# Shaping a nanobody against a Priestia DUF1878 protein

The target is a DUF1878 domain-containing protein from the bacterium Priestia. Its binding site spans helices and adjoining loops, mixing acidic side chains with hydrophobic ones. The binder is a nanobody of 116 residues.

Target sequence: MDEQLLKRLDLIEYRQELLFRNDNFSRFIFQNNITRQQEEEIKELLESLAERLENNVLISKNSYETKFYEICPQSKYLYHDAENIIKSLCEDGQYIEVFIALYGGDSLKHKDYIDKLIKNNAVI

Starting nanobody: EVQLQASGGGLVQAGGSLRLSCAASRSIKRFLSMGWYRQAPGKQRELVASILINGVTNYPDSVKGRFAISRDNAENTVYLQMNSLKPEDTAVYYCNTRRNKNEEFWGQGTQVTVSS

Folding the sequences together gives this model.
Amino acid sequence: MDEQLLKRLDLIEYRQELLFRNDNFSRFIFQNNITRQQEEEIKELLESLAERLENNVLISKNSYETKFYEICPQSKYLYHDAENIIKSLCEDGQYIEVFIALYGGDSLKHKDYIDKLIKNNAVI
Amino acid sequence: EVQLQASGGGLVQAGGSLRLSCAASRSIKRFLSMGWYRQAPGKQRELVASILINGVTNYPDSVKGRFAISRDNAENTVYLQMNSLKPEDTAVYYCNTRRNKNEEFWGQGTQVTVSS
């Protein structure tokens, strides 16, 4: 009972923090009822993918999405959540190279989006 | 942290060629752009060549057609091939890279001197 109350209070404080941060990623987290622990695990997953890419180790869309839905089972019923959460970070200038590696293989589907991301972030 | 090591500079006669190399301490696959800048004494640093992660290159008119940027992902190295060199190309050349927004890294310069 006391532990359930503390968890609810932490969630309320976290959602207030997300409103204050007000970046694209925080808005996605807020809108999809993602918890603080889930956010931390998602960031660890993305950072591990960036590290693998840095070390020339293969990364794949299917492996990423499987792990994402293990972290966020509530998103399993929501269309494109695994893709959209990375896009929210890319719009804040982060993990663009990871997105390209995971989703850029289908050049027809994401080409214009990727070209805009590169153009907007490769120049001062 | 990313460290960039520029090399390949030297003294060359006008009309000659040089190839600059920029070796990165990390995989260049993550870099959104890589480029070469130069700075002559008393002048502002200027872009000489850039290559984006999607392969698009850019050159100012002063070097277009004479300089070519390329990259080798397997060697983590970016090259600048400089042909038909002129005394006006004399400068310290710096390589640069940009990974994510606000992550910019610079190499130490390599001197290029073109004698008339």
């Amino acid at each position: 009972m006391d532990e359930q109350l503390l968890k609810r209070l932490d969630l309320i404080e976290y959602r207030q923090e997300l409103l204050f941060r007000n970046d694209n990623f925080s808005r996605f987290i807020f809108q999809n009822n993602i918890t603080r622990q889930q956010e931390e695990e998602i960031k660890e997953l993305l950072e591990s993918l960036a590290e693998r890419l840095e070390n020339n180790v293969l990364i794949s869309k299917n492996s990423y999405e499987t792990k994402f839905y293990e972290i966020c089972p509530q998103s399993k019923y929501l269309y494109h959540d695994a893709e959209n959460i990375i896009k929210s970070l890319c719009e804040d200038g982060q993990y663009i190279e990871v997105f390209i590696a995971l989703y850029g293989g289908d050049s027809l589907k994401h080409k214009d989006y990727i070209d805009k991301l590169i153009k907007n972030n490769a120049v001062i | 942290e990313v460290q960039l090591q520029a090399s390949g500079g030297g003294l060359v006669q006008a009309g000659g060629s040089l190839r600059l190399s920029c070796a990165a301490s990390r995989s260049i696959k993550r870099f959104l752009s890589m480029g070469w800048y130069r700075q002559a004494p008393g002048k502002q640093r200027e872009l000489v060549a850039s290559i984006l992660i999607n392969g698009v290159t850019n050159y100012p008119d002063s070097v277009k057609g004479r300089f070519a940027i390329s990259r080798d992902n397997a060697e983590n190295t970016v090259y600048l091939q400089m042909n038909s060199l002129k005394p006006e190309d004399t400068a310290v050349y710096y390589c640069n890279t940009r990974r994510n927004k606000n992550e910019e890294f610079w190499g130490q310069g390599t001197q290029v001197t073109v004698s008339s």

Residues are numbered sequentially along each chain, without an antibody numbering scheme. All structures and outcomes here are computed predictions, and none has been measured in an assay.

At the start, the nanobody's first binding loop, CDR1, reaches from the target's Leu53 and Glu54 across to Ile96, Glu97 and Asn121. CDR2 rests on target Ile100 and Ile118, and CDR3 meets target Ala122. Each variant is made from the working design, the best so far, and compared with it.

## CDR1, CDR3 and the target's acidic residues

The first variant changes arginine 26 to lysine in CDR1, where the arginine lies against target Glu54 and forms a salt bridge with it. Predicted affinity is essentially unchanged, so the arginine stays. Lysine still touches Glu54 but makes no bridge here, suggesting that this charge pair adds little.

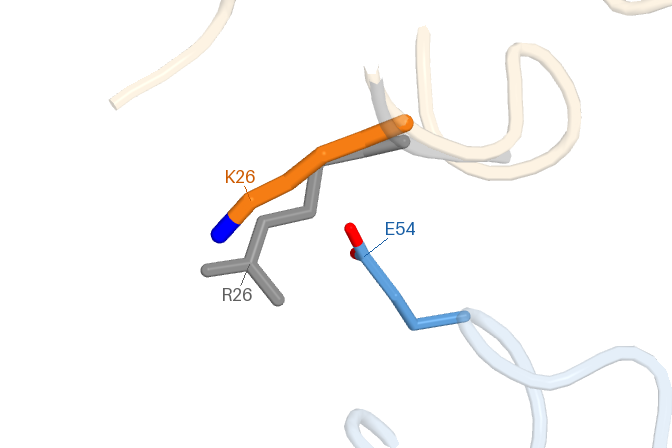
Arginine 26 to lysine beside target Glu54, with the old side chain in gray, the new one in orange and the target in blue. Here and below, any dashes link polar atoms that lie close in one sampled model; the text goes by what most predictions agree on, which may be fewer bonds.

In CDR3, the mutation of lysine 101 to arginine replaces a residue that only grazes target Gly93 and Asn121. It is expected to enhance affinity, and the variant becomes the working design. Arg101 hydrogen bonds to the backbone of target Glu91 and Asp92, pairs backbone to backbone with Gly93, and bonds to Asn121. Its neighbor Asn100 gains hydrogen bonds to target Ile96 and Glu97. Since the charge is the same, the likely advantage is arginine's broad guanidinium group, which donates hydrogen bonds in several directions.

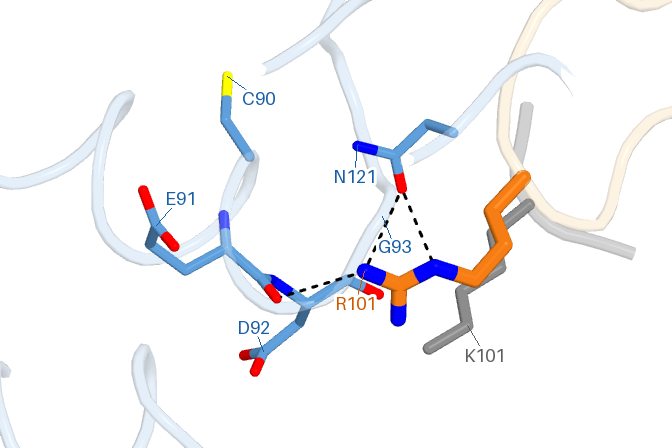
Lysine 101 to arginine, with target Cys90 through Gly93 and Asn121.

Next come serine 27 to glycine, arginine 99 to isoleucine and arginine 101 to serine, all together. Ser27 brushes target Glu54 and Asn56, Arg99 forms a salt bridge with Glu54 and leans on Glu97, and Arg101 holds its new network. The prediction is about level, and the variant is set aside. Ile99 makes no lasting contact and Ser101 touches only target Asn121, but the Gly27 backbone bonds to target Glu54 and binder Arg30 finds a salt bridge with target Glu47. These gains may offset the losses.

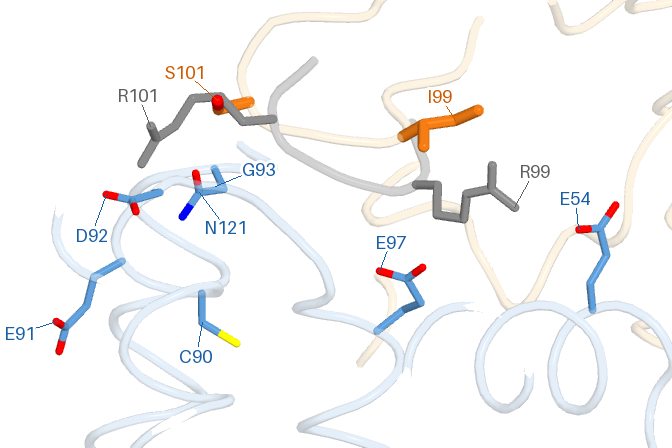
Arginine 101 to serine and arginine 99 to isoleucine, with target Glu54, Cys90 through Gly93, Glu97 and Asn121.

Serine 27 to glycine returns with arginine 30 to threonine and asparagine 58 to threonine. Ser27 is in light contact, Arg30 rests on target Leu53, and Asn58 in CDR2 has no steady partner. Expected affinity hardly moves, and the working design stands. Gly27 bonds to the backbone of target Glu54, Thr30 touches target Leu53 and Glu97, and Thr58 stays out of the interface. A shorter residue seems able to do Arg30's job.

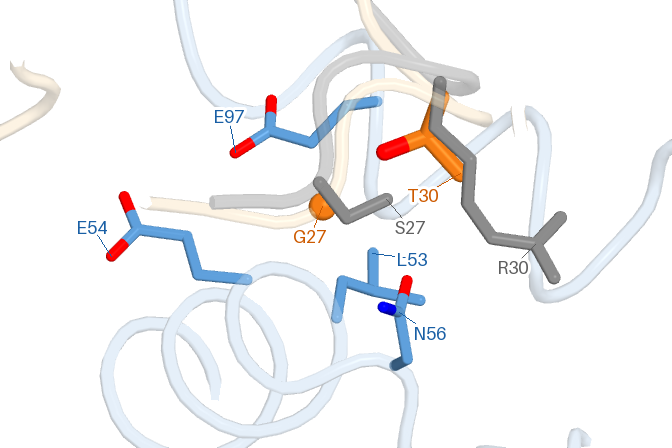
Arginine 30 to threonine and serine 27 to glycine, with target Leu53, Glu54, Asn56 and Glu97.

Changing asparagine 100 to tyrosine alters a CDR3 residue that sits against target Gln94 and hydrogen bonds to Glu97 and the backbone of Tyr95 and Ile96. This variant comes out behind in the prediction. Tyrosine keeps the Gln94 and Glu97 contacts but loses the backbone bonds, while binder Arg101 lets go of target Asp92. The ring is probably too large to put a polar group where the small amide fits.

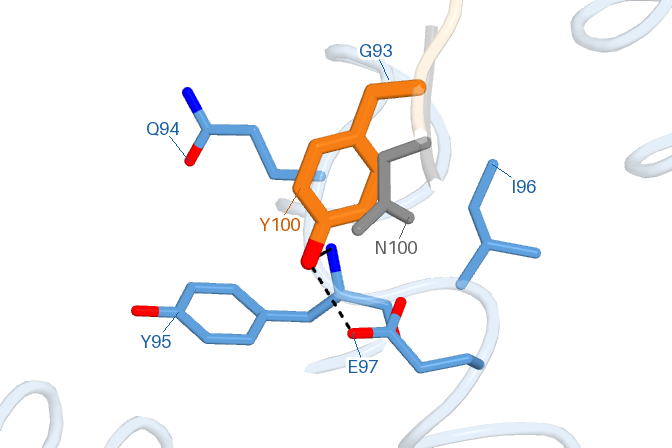
Asparagine 100 to tyrosine, with target Gly93 through Glu97.

Another variant combines arginine 26 to lysine, serine 50 to leucine and arginine 101 to glutamine. Arg26 pairs with target Glu54, Ser50 in CDR2 has no stable contact, and Arg101 links target Glu91 through Gly93 with Asn121. Together they are expected to reduce affinity. Lys26 keeps the salt bridge this time, and Leu50 just reaches target Val123. Gln101 retains only target Gly93, making it the likeliest cause, though its effect is not isolated.

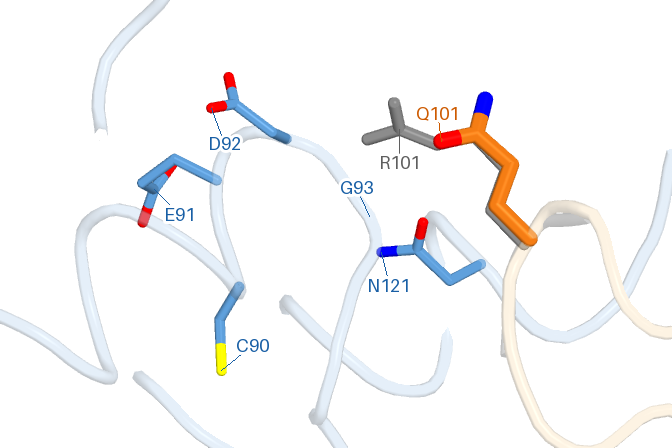
Arginine 101 to glutamine, with target Cys90 through Gly93 and Asn121.

Arginine 101 to serine now appears alone, at the center of the same hydrogen bond network. It falls behind in the prediction. Serine touches target Gly93 and Asn121 without bonding to either, presumably for lack of reach. This supports the idea that its companion mutations compensate for it in the earlier combination.

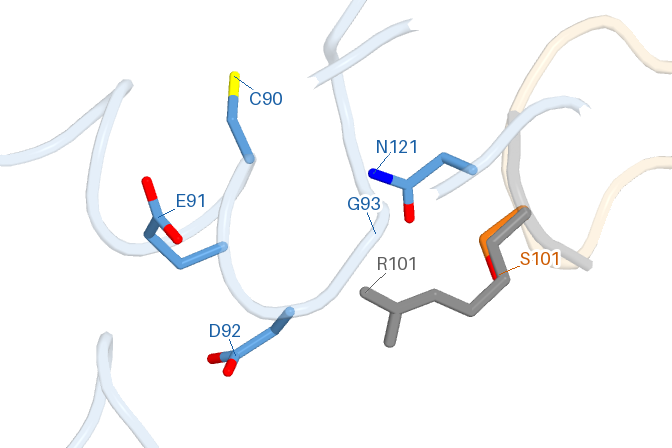
Arginine 101 to serine, with target Cys90 through Gly93 and Asn121.

## The middle of CDR1 and the CDR3 loop

The mutation of phenylalanine 31 to tyrosine adds a hydroxyl to a CDR1 ring that has no consistent contact with the target. It comes out ahead in the prediction and joins Arg101 in the working design. Tyr31 lies against target Glu54 and hydrogen bonds to it. The hydroxyl is a good donor for a carboxylate, which plausibly explains the gain.

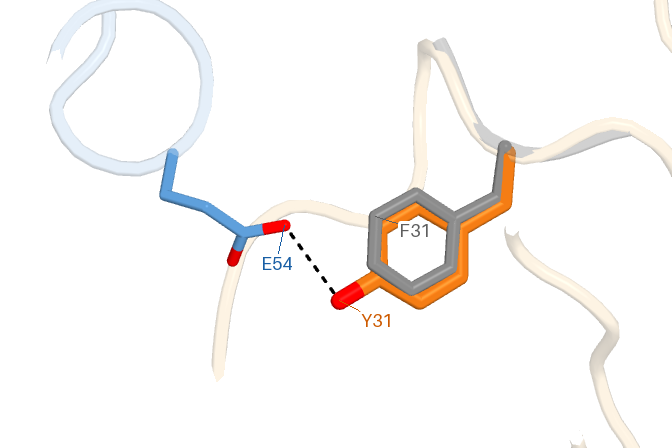
Phenylalanine 31 to tyrosine beside target Glu54.

The next variant changes tyrosine 31 to lysine, leucine 32 to aspartate and arginine 101 to lysine. Tyr31 bonds to target Glu54, Leu32 nestles against target Ile96, Asn121 and Ala122, and Arg101 grips the backbone around target Gly93. Affinity is expected to drop sharply. No reliable bound arrangement emerges, so the new contacts cannot be read. Burying an aspartate at a hydrophobic contact could be costly, but any of the mutations may contribute.

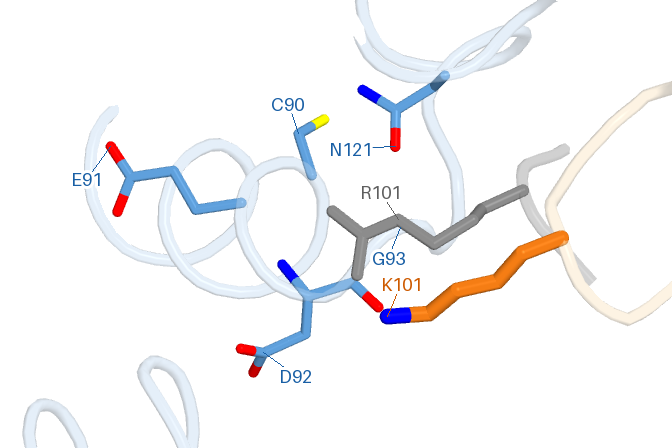
Arginine 101 to lysine, with the variant overlaid on the earlier design's pose beside target Cys90 through Gly93 and Asn121.

Mutating arginine 101 to glycine removes the side chain that reaches target Glu91, Asp92 and Asn121. The prediction puts this variant far behind. The backbone bond to target Gly93 survives, and binder Asn102 picks up a bond to target Asp92, but these apparently cannot replace the guanidinium group.

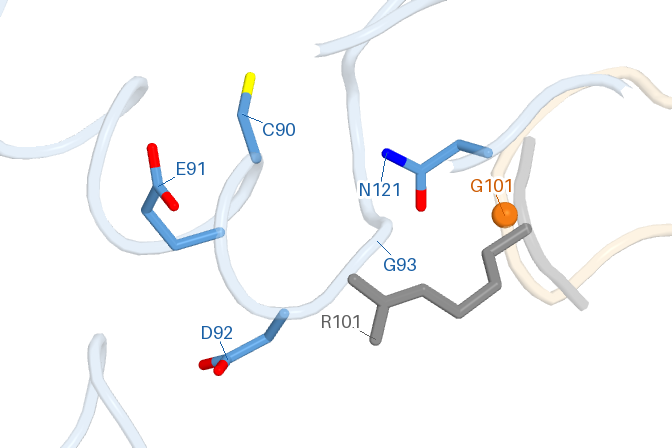
Arginine 101 to glycine, with target Cys90 through Gly93 and Asn121.

Arginine 101 to lysine, on its own, returns the starting residue to that network and preserves the positive charge. It is expected to reduce affinity greatly. Lysine contacts only target Asn121, the nanobody shifts on the target, and binder Tyr31 and Arg99 lose their bonds to target Glu54. Charge alone seems insufficient, and the arginine may help position the whole interface.

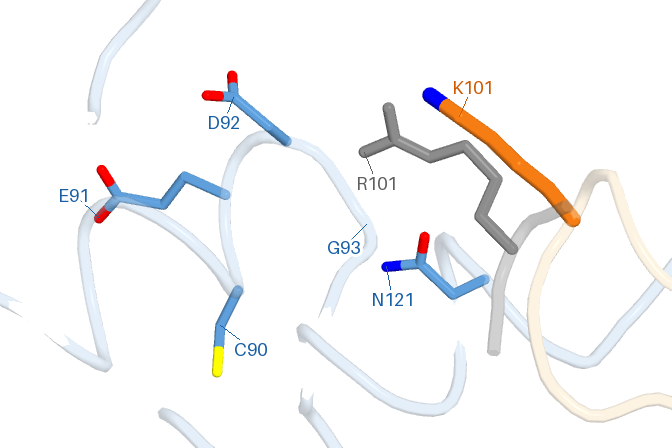
Arginine 101 to lysine, with target Cys90 through Gly93 and Asn121.

## The target's C-terminal helix and tail

Serine 27 to asparagine, leucine 32 to phenylalanine and leucine 52 to lysine arrive together. Ser27 skims target Asn56, Leu32 sits among target Ile96, Asn121 and Ala122, and Leu52 in CDR2 covers target Ile118. The variant lands far behind in the prediction, with no dependable placement on the target. Crowding at position 32 or a charge against Ile118 could be responsible, but there are no contacts to confirm either.

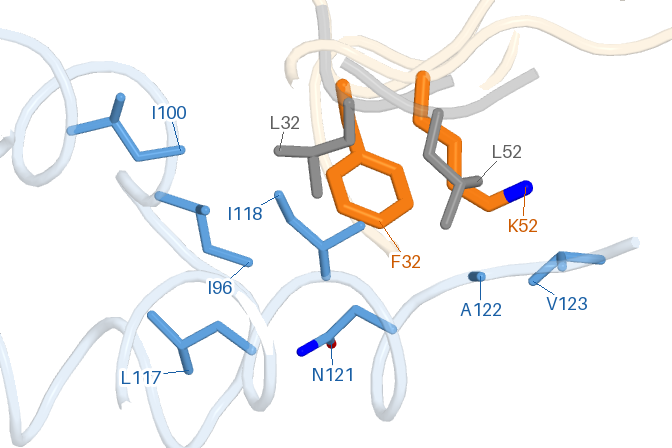
Leucine 32 to phenylalanine and leucine 52 to lysine, with target residues including Ile96, Ile118, Asn121 and Ala122.

Serine 33 to valine changes a CDR1 residue that touches target Ala122 and hydrogen bonds to its backbone. The mutation is expected to reduce affinity. Valine keeps the touch but has no hydroxyl for the bond, and binder Leu32 also loses contact with Ala122. A small polar side chain appears to suit this spot.

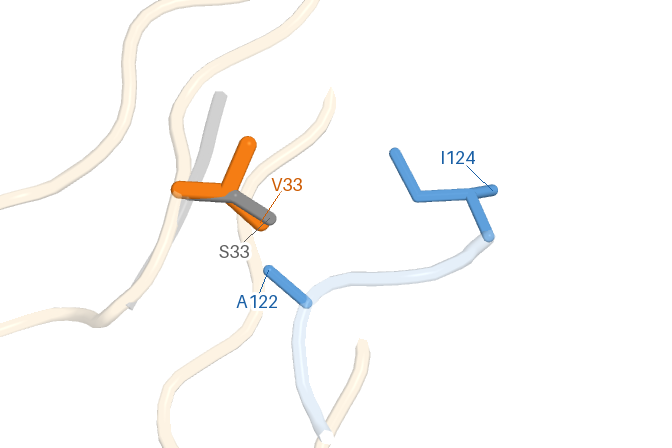
Serine 33 to valine, with target Ala122 and Ile124.

Another combination is tyrosine 31 to phenylalanine, asparagine 54 to leucine and glutamate 104 to aspartate. Tyr31 bonds to target Glu54, the binder's own Asn54 bonds to target Asp115 and rests on Ile118, and Glu104 in CDR3 has no regular partner. In the prediction, this set trails by a wide margin. Phe31 disengages, Leu54 keeps only Ile118, and Asp104 grazes target Val123. Binder Leu32 and Ser33 also come away from target Ala122. The lost hydrogen bonds probably matter, though their shares cannot be separated.

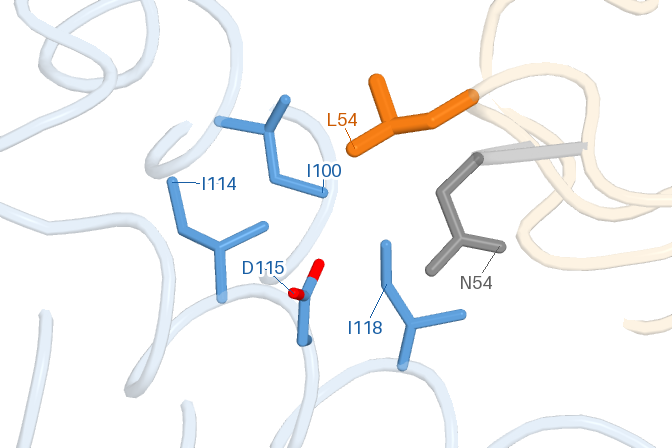
Binder asparagine 54 to leucine, with target Ile100, Ile114, Asp115 and Ile118.

## Around target Glu54 and Ile118

Arginine 30 to isoleucine swaps out the CDR1 side chain lying on target Leu53. Predicted affinity holds steady, and the mutation is not kept. Isoleucine touches target Leu53, Glu54 and Glu97. As with threonine earlier, the position seems to supply packing without needing a charge.

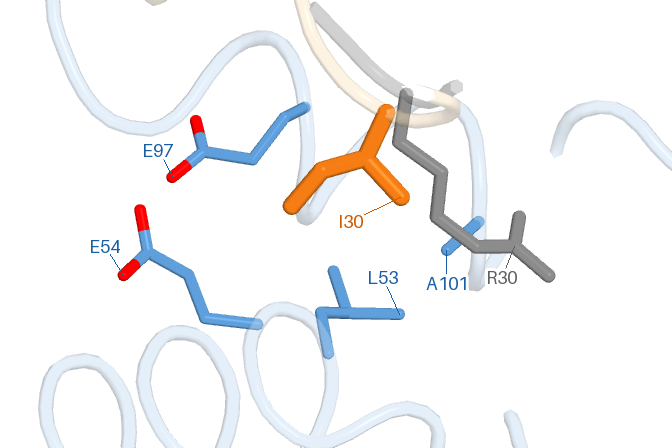
Arginine 30 to isoleucine, with target Leu53, Glu54, Glu97 and Ala101.

Tyrosine 31 to phenylalanine is now joined by leucine 52 to phenylalanine and valine 56 to threonine. Tyr31 engages target Glu54, Leu52 meets target Ile118, and Val56 in CDR2 makes no sustained contact. The combination is expected to reduce affinity substantially. Phe52 spreads across target Ile118, Ala122 and Val123, Thr56 remains free, and Phe31 again loses Glu54. The missing hydroxyl is a likely contributor, given its effect in isolation, and the wider contact at position 52 does not rescue the variant.

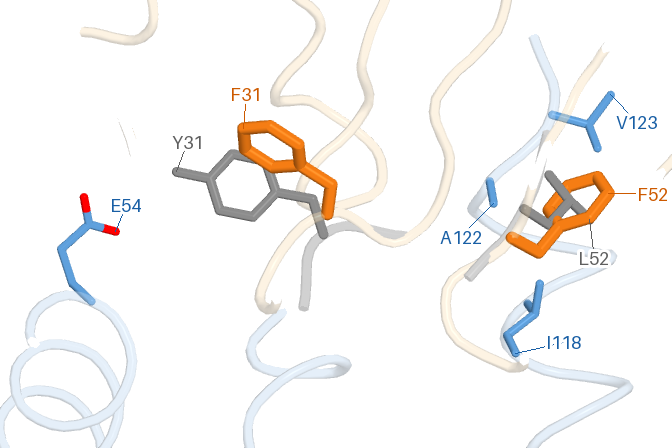
Leucine 52 to phenylalanine and tyrosine 31 to phenylalanine, with target Glu54, Ile118, Ala122 and Val123.

Arginine 101 to leucine puts a hydrophobic residue where arginine bonds to target Glu91 through Gly93 and Asn121. It comes out far behind in the prediction. Only the Gly93 contacts remain, as might be expected of a side chain with nothing to donate to backbone oxygens.

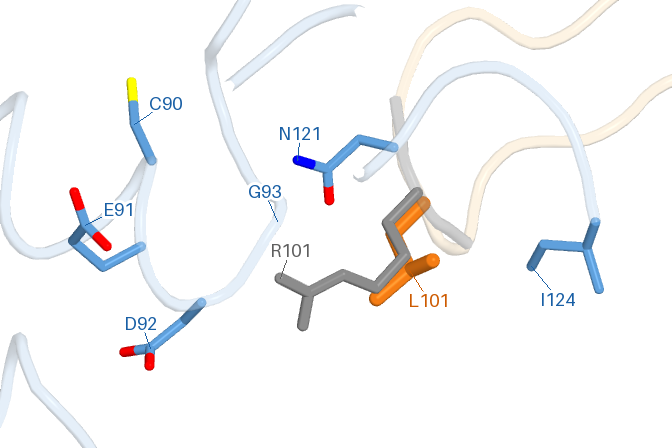
Arginine 101 to leucine, with target Cys90 through Gly93, Asn121 and Ile124.

Nearby, arginine 99 to histidine changes the CDR3 residue that bridges to target Glu54 and lies along Glu97. A large reduction in affinity is predicted. Histidine, shorter and mostly uncharged, scarcely reaches Glu97 and makes no salt bridge, and binder Tyr31 loses its bond to Glu54 too. Arg99 may hold that glutamate in place for the tyrosine, which would fit its replacement being tolerated in an earlier combination that lacks Tyr31.

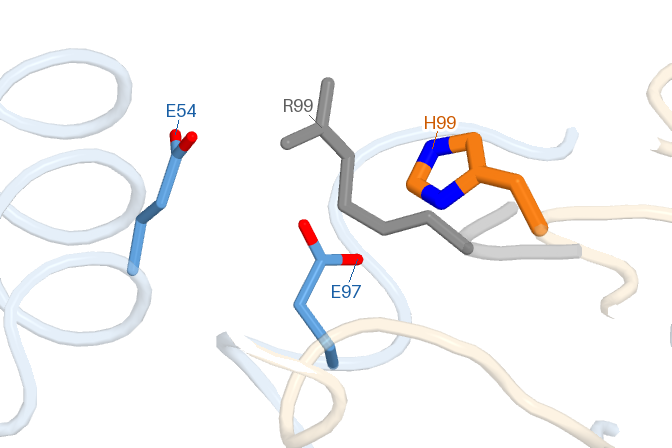
Arginine 99 to histidine, with target Glu54 and Glu97.

Arginine 26 to lysine, asparagine 54 to aspartate and valine 56 to threonine make up the next variant. Arg26 pairs with target Glu54, binder Asn54 contacts target Asp115 and Ile118, and Val56 has no settled partner. This variant comes out ahead in the prediction and becomes the working design. Lys26 keeps the salt bridge, Thr56 stays unengaged, and binder Ser27 settles against Glu54 with a backbone hydrogen bond. Binder Asp54 still rests on Ile118 but trades its bond to Asp115 for a close approach of like charges, which is normally unfavorable. The Ser27 bond may help, but the contacts do not fully explain the gain, and no single mutation can be credited.

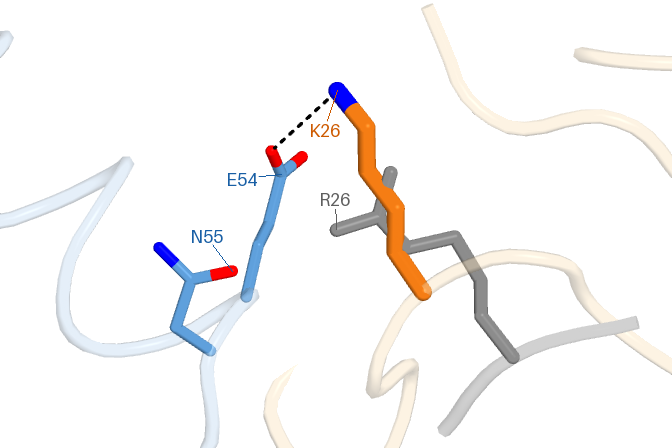
Arginine 26 to lysine, with target Glu54 and Asn55.

## The whole interface

That last variant is the best overall and comes out far ahead of the starting nanobody in the prediction. It differs from the start at Lys26, Tyr31, Asp54, Thr56 and Arg101, and its interface is modelled with confidence.

Final nanobody: EVQLQASGGGLVQAGGSLRLSCAASKSIKRYLSMGWYRQAPGKQRELVASILIDGTTNYPDSVKGRFAISRDNAENTVYLQMNSLKPEDTAVYYCNTRRNRNEEFWGQGTQVTVSS

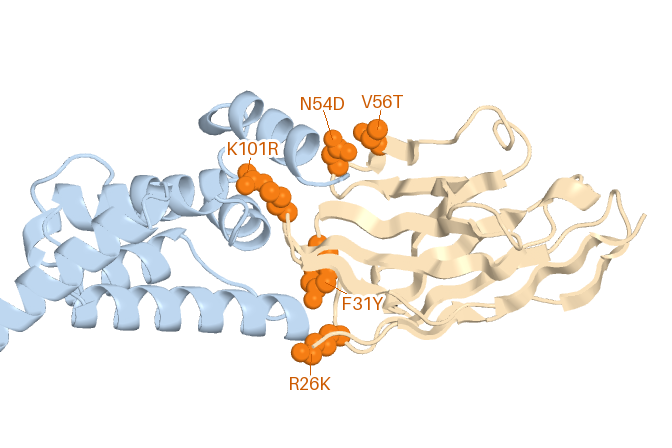
The final complex, with the target in pale blue, the binder in pale orange and side chains that differ from the start as orange spheres.

The predictions favor a binder whose CDR3 hydrogen bonds to the target's backbone between Glu91 and Ile96. That calls for arginine at binder position 101, where even lysine falls short, and a compact amide at position 100. Around target Glu54, they favor a tyrosine hydroxyl at binder position 31 alongside the long, positive Arg99. Binder position 26 accepts either lysine or arginine, and position 30 tolerates uncharged side chains that still reach target Leu53.

Toward the target's C-terminus, the favored designs keep a small hydrogen bond donor, Ser33, beside target Ala122. They also keep Leu32 against target Ile96, and Leu52 and Ile53 against target Ile118, although the leucines are changed only in combinations and Ile53 is never varied. Charged or bulkier replacements for those leucines deserve caution. The predictions argue most clearly against removing the hydroxyls at binder positions 31 and 33, putting a large ring at 100, or giving up the arginines at 99 and 101.